# Reading a nanobody interface on an EthD domain

The surface this nanobody covers is one face of a helix, a neighbouring strand and nearby loops on a bacterial EthD domain-containing protein. It mixes small hydrophobic side chains with charged ones. All structures and binding outcomes here are computational estimates, and none has been measured.

Target sequence: MAKSLLIALTSPASANSVEDFTTWYEETHIPEIRAVIPSVTEVSRYVLASVGNAGNDLPRFLAVYEIDDADPTAAEAALGAAMGAGQLTMTAALDGTVNPPVLQFFRGI

Starting nanobody: QVQLQESGGGLVQAGGSLRLSCAASGRSVSTFAMGWFRQAPGKEREFVAAVFGNGGFTYNADSVKGRFTISRDNAKNTVSLQMNSLKPEDTAVYYCAAFIKDRDTRKWRNYWGQGTQVTVSS

Numbering runs sequentially along each chain and follows no antibody scheme. The binder's CDR2 lies over the helix around target Pro31 and Ala35, while CDR3 reaches from target Glu26 to the strand carrying Glu42 and Val43. Each mutant is made from, and compared with, the incumbent: the best design so far.

## 1. F57Y/W108Y

Q: If F57Y/W108Y is adopted, is it worth keeping for binding?

A: No, predicted binding declines sharply. In the incumbent, binder Phe57 rests on target Val36 and Gln87. Binder Trp108 lies against target Glu26, Ile30, Val43 and Arg45, and shares a backbone hydrogen bond with Val43. Both changes bring a hydroxyl to a packing site, but the mutant has no reliable pose to show which matters.

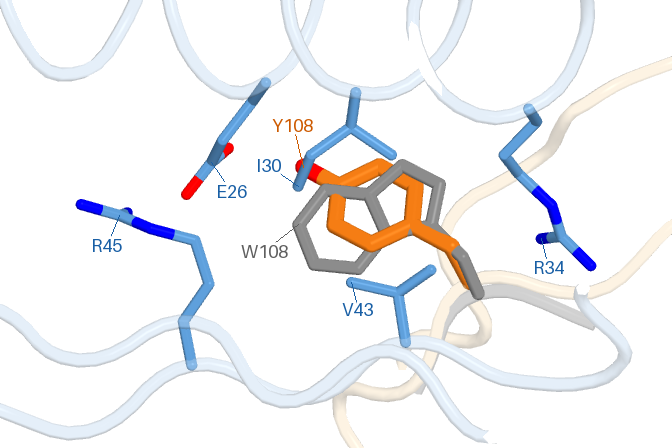
W108Y, with the old side chain in gray, the new one in orange and target Glu26, Ile30, Arg34, Val43 and Arg45 in blue. Only one of the repeated predictions is pictured each time, with dashes for its possible hydrogen bonds; the discussion ignores those that don't recur across predictions.

## 2. K101Y/K107D

Q: Will the target be bound less tightly after K101Y/K107D?

A: Yes, far less tightly, the prediction says. Binder Lys101 and Lys107 form salt bridges with target Glu26 and Glu42, respectively. Tyrosine removes one positive charge and aspartate reverses the other, plausibly repelling Glu42. No dependable complex emerges.

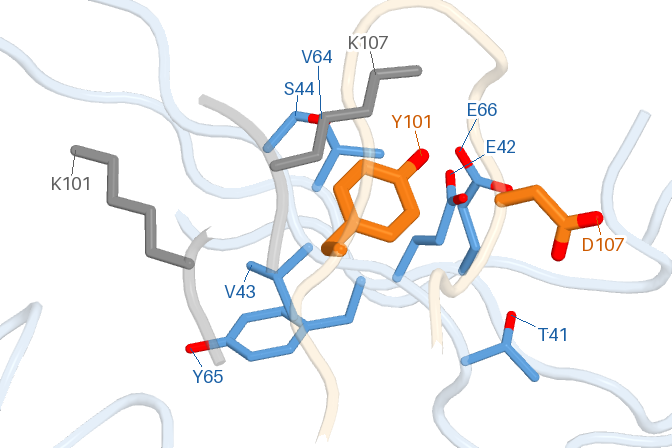
K101Y/K107D overlaid on the incumbent's pose, near target Thr41, Glu42, Val43 and Glu66.

## 3. Y59F/F99L

Q: Would Y59F/F99L be preferred over the incumbent for engaging the target?

A: No, the incumbent is predicted to bind better. In CDR2, Phe59 keeps target Ala35 but trades Val36 for Gln87. In CDR3, Phe99 touches target Arg34, Glu42 and Val43, whereas Leu99 meets Ile30, Pro31 and Arg34, leaving the strand.

Elsewhere, binder Phe37 replaces Phe47 against target Pro38, and binder Asp62 and Lys107 gain polar links to target Gln87 and Glu66. These may not make up for the lost ring at 99.

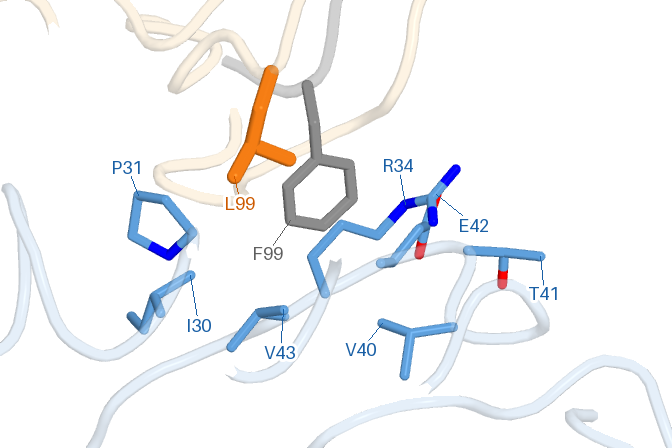
F99L beside target Ile30, Pro31, Arg34, Glu42 and Val43.

## 4. F99M/K101P

Q: Will F99M/K101P let the binder engage the target more strongly?

A: No, much less strongly in the model, which cannot place the mutant with confidence. Flexible methionine replaces the flat ring against target Arg34 and Val43. Proline gives up the salt bridge to target Glu26 and may also distort CDR3.

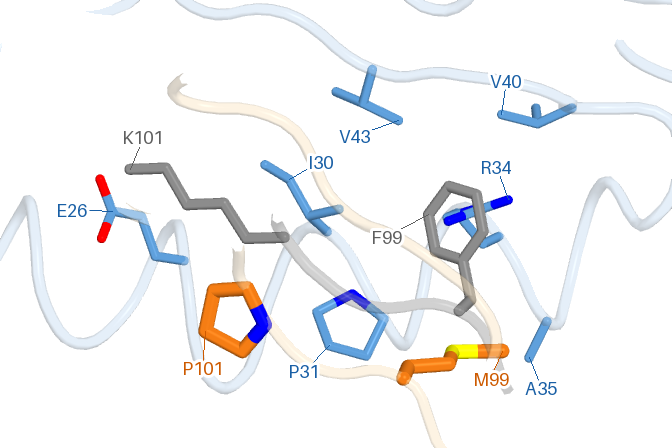
F99M/K101P with target Glu26, Ile30, Arg34 and Val43.

## 5. R106L/W108R

Q: Any binding penalty from R106L/W108R?

A: Yes, a large predicted penalty, and the pose becomes uncertain. Binder Arg106 only grazes target Val43, so it has little contact to lose. Arg108 puts a charge where tryptophan covers target Ile30 and Val43, close to the positive Arg45, making it the likelier cause.

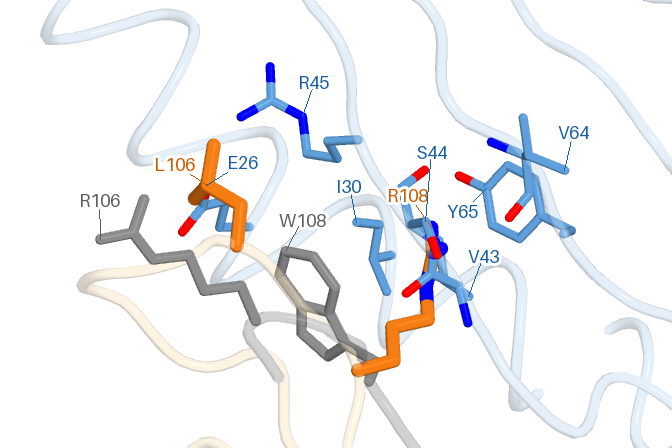
R106L/W108R superimposed on the incumbent's pose, with target Glu26, Ile30, Val43 and Arg45.

## 6. F99G/W108Y

Q: Is F99G/W108Y worth keeping for binding purposes?

A: No, computed binding falls steeply, with no trustworthy pose. Binder Phe99 and Trp108 both press on target Val43. Glycine removes one side chain entirely and tyrosine makes the other smaller and more polar, probably leaving this patch poorly covered.

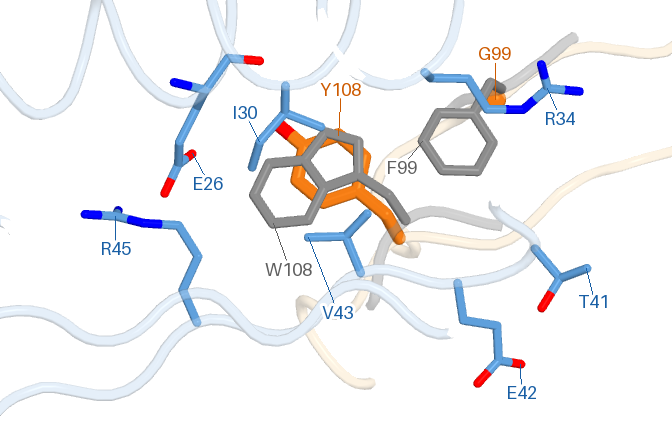
F99G/W108Y laid onto the incumbent's pose, with target Ile30, Arg34, Glu42 and Val43.

## 7. F57N/W108F

Q: Is the target held less tightly after F57N/W108F?

A: No, it is predicted to be held more tightly. Binder Asn57 gives up packing against target Val36 and Gln87 and just brushes Thr89. Binder Phe108 loses target Arg45 but keeps Glu26, Ile30, Val43 and the backbone hydrogen bond. Binder Lys101 now also packs against target Glu26.

A compact, nonpolar ring may suit the Ile30 and Val43 patch, though either change could supply the gain. Both carry forward.

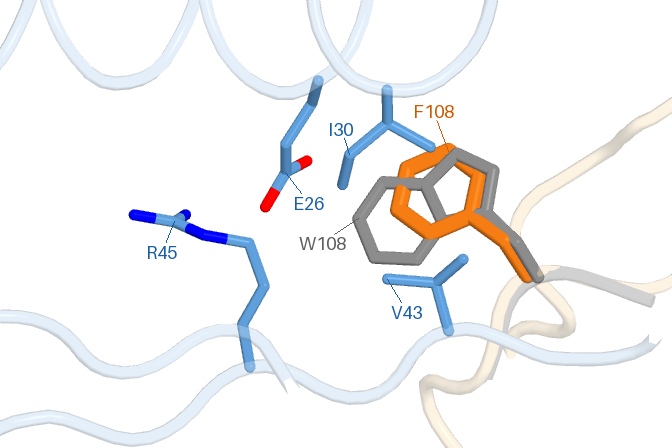
W108F among target Glu26, Ile30, Val43 and Arg45.

## 8. F99Y/F108Y

Q: Would F99Y/F108Y be favored over the incumbent?

A: No, the incumbent's predicted binding is far better. Binder Phe99 now contacts target Ile30, Arg34 and Val43, sharing Ile30 and Val43 with binder Phe108. Two added hydroxyls may be costly to bury there, though the mutant's pose is too uncertain to tell.

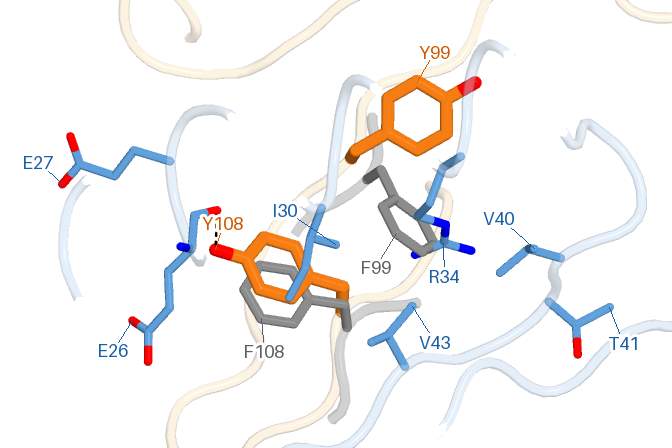
F99Y/F108Y with target Glu26, Ile30, Arg34 and Val43.

## 9. F99M/F108Y

Q: Will F99M/F108Y let the binder grip the target more strongly?

A: No, the expected grip is much weaker, and no convincing pose appears. With Tyr108 present, methionine at 99 does not rescue what tyrosine could not. Both mutants disturb the pair of phenylalanines over target Ile30 and Val43, a possible shared cause.

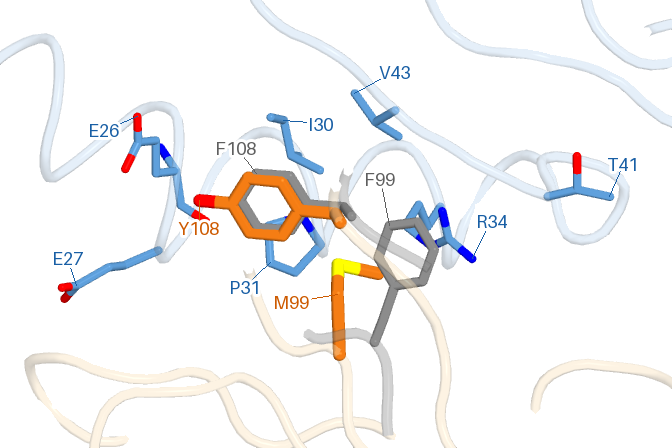
F99M/F108Y near target Ile30, Pro31, Arg34 and Val43.

## 10. Y59Q/F108Y

Q: Does Y59Q/F108Y carry a binding penalty?

A: Yes, the model predicts one. Binder Tyr59 lies on target Ala35 and Val36, while Gln59 only skims Ala35 and Gln87. Binder Tyr108 keeps the contacts of Phe108 and adds a hydrogen bond to the backbone of target Glu26, although binder Lys101 stops packing on that residue.

Tyrosine can therefore fit at 108, and the loss may come from uncovering the helix at 59. An extra hydrogen bond does not guarantee a better design.

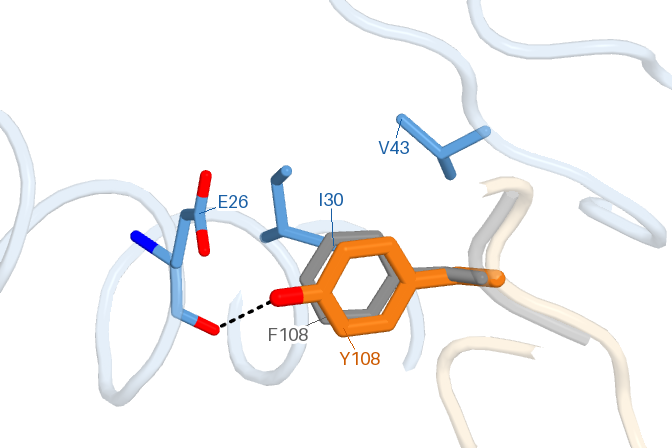
F108Y beside target Glu26, Ile30 and Val43.

## 11. F52L/Y59F

Q: If F52L/Y59F is adopted, does it earn its place?

A: Yes, predicted binding improves. Binder Phe52 covers target Pro31, Glu32 and Ala35, whereas Leu52 sits on Thr28 and Pro31. Binder residue 59 shifts from target Ala35 and Val36 to Glu32 and Ala35, taking over surface that 52 vacates.

The two may share the helix more comfortably. Y59F also appears in mutant 3, so its effect may depend on its partner change. Both changes join the incumbent.

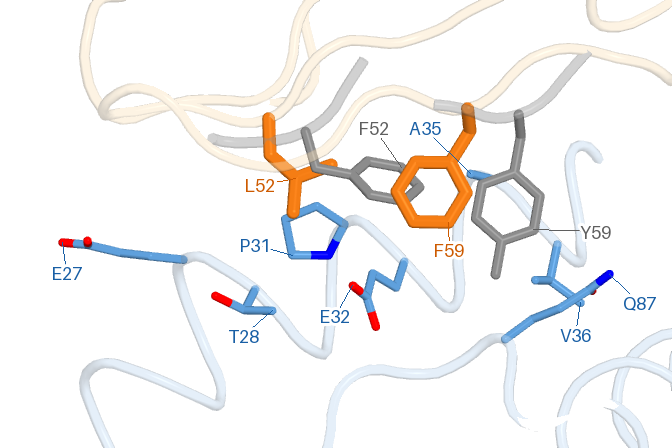
F52L/Y59F along target Thr28, Pro31, Glu32, Ala35 and Val36.

## 12. L52Y/N110K

Q: Will binding be looser after L52Y/N110K?

A: Yes, far looser by prediction, with no settled pose. Binder Asn110 hydrogen-bonds to target Arg34 and the backbone of Val40. Lysine would set a positive charge beside that arginine. Tyr52 meanwhile adds bulk and polarity over target Thr28 and Pro31, so either change could be responsible.

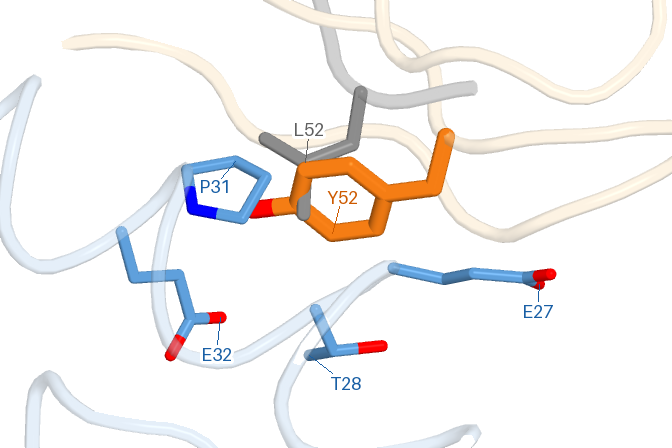
L52Y with target Glu27, Thr28, Pro31 and Glu32.

## 13. N57H/F108L

Q: Is N57H/F108L preferable to the incumbent for engaging the target?

A: No, the incumbent is expected to bind much better. Binder Asn57 now hydrogen-bonds to target Thr89, while His57 finds no consistent partner. Binder Leu108 keeps the backbone bond to target Val43, but packs only on Ile30, losing Glu26 and Val43. Leucine seems too small to span the patch.

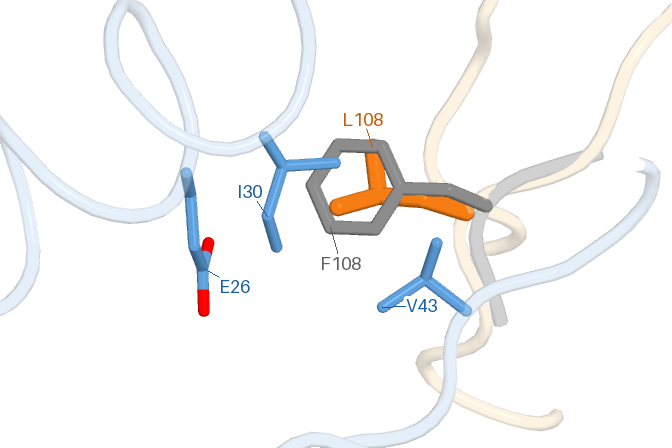
F108L next to target Glu26, Ile30 and Val43.

## 14. L52I/G53M

Q: Will L52I/G53M let the binder engage more strongly?

A: Yes, more strongly in the model. Binder Ile52 keeps target Pro31 and exchanges Thr28 for Glu32. Neither Gly53 nor Met53 makes lasting contact with the target.

Binder Phe32 gains packing on target Glu27 and Pro31, and binder Asn57 bonds to the backbone of target Gln87. Binder Ala33, Phe47 and Asn54 lose contacts with target Pro31, Ala35 and Glu27, respectively. The loops may settle differently, but the contacts do not clearly explain the gain. Both changes are kept.

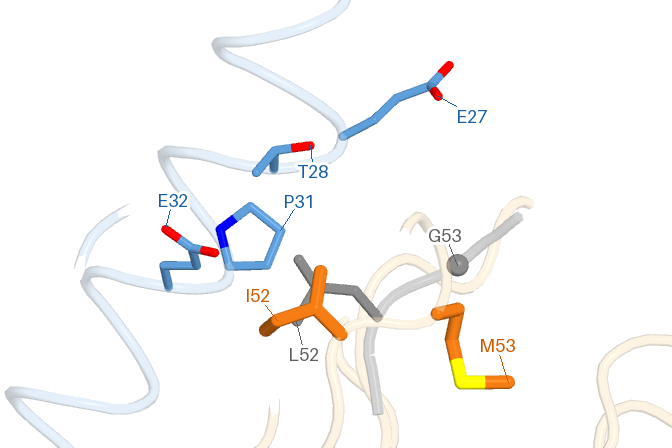
L52I/G53M near target Glu27, Thr28, Pro31 and Glu32.

## 15. I52F/F108L

Q: Is there a binding cost to I52F/F108L?

A: Yes, a heavy predicted cost, and the pose is unreliable. Phe52 restores the binder's original ring over target Pro31 and Glu32. Leu108 removes the ring spanning target Glu26, Ile30, Val43 and Arg45. Since earlier incumbents tolerate Phe52 and mutant 13 also carries Leu108, leucine is the stronger suspect.

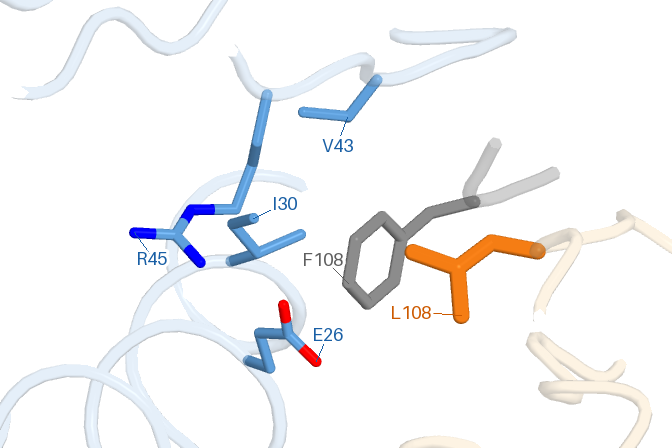
F108L overlaid on the incumbent's pose, with target Glu26, Ile30, Val43 and Arg45.

## 16. F99R/K107I

Q: Would F99R/K107I be worth adopting for binding?

A: No, predicted binding drops greatly and no credible pose results. Binder Phe99 nestles against target Ile30, Pro31 and Arg34, where arginine would meet nonpolar surface and a like charge. Binder Ile107 cannot replace the salt bridge to target Glu42. Both probably hurt.

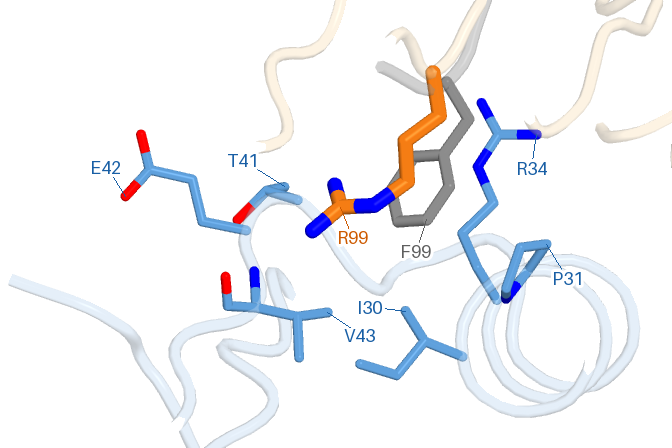
F99R placed on the incumbent's pose, with target Ile30, Pro31, Arg34 and Glu42.

## The resulting design

Mutant 14 is the best overall, carrying F52I/G53M/F57N/Y59F/W108F relative to the start. It is predicted to bind far better than the starting nanobody, with a confidently modelled interface.

Final nanobody: QVQLQESGGGLVQAGGSLRLSCAASGRSVSTFAMGWFRQAPGKEREFVAAVIMNGGNTFNADSVKGRFTISRDNAKNTVSLQMNSLKPEDTAVYYCAAFIKDRDTRKFRNYWGQGTQVTVSS

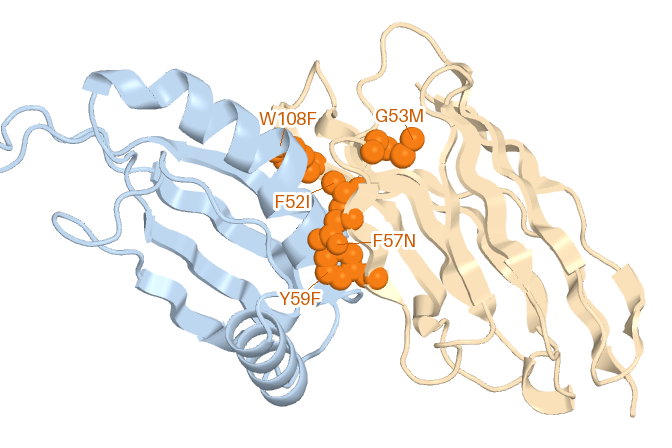
The whole final complex, with the target pale blue, the binder pale orange and side chains that differ from the start as orange spheres.

## What this target wants

Every mutant pairs two changes, so preferences at single positions remain inferences.

The predictions favor phenylalanines at binder 99 and 108, covering target Ile30, Pro31, Arg34 and Val43, with a backbone hydrogen bond from 108 to Val43. Around them, they favor positive charges: binder Lys101 for target Glu26, and binder Lys107 and Arg109 for target Glu42. Neutral binder Asn110 suits target Arg34.

Along the helix, they favor a branched aliphatic residue at binder 52, a ring at 59 and a small hydrogen-bonding side chain at 57. Binder Phe32 adds cover on the helix, while framework Phe37 and Phe47 meet target Pro38.

The predictions argue against replacing Phe99, putting leucine or arginine at 108, removing the CDR3 lysines, or adding positive charge beside target Arg34. Tyrosine can fit at 108, but no mutant carrying it improves on its incumbent.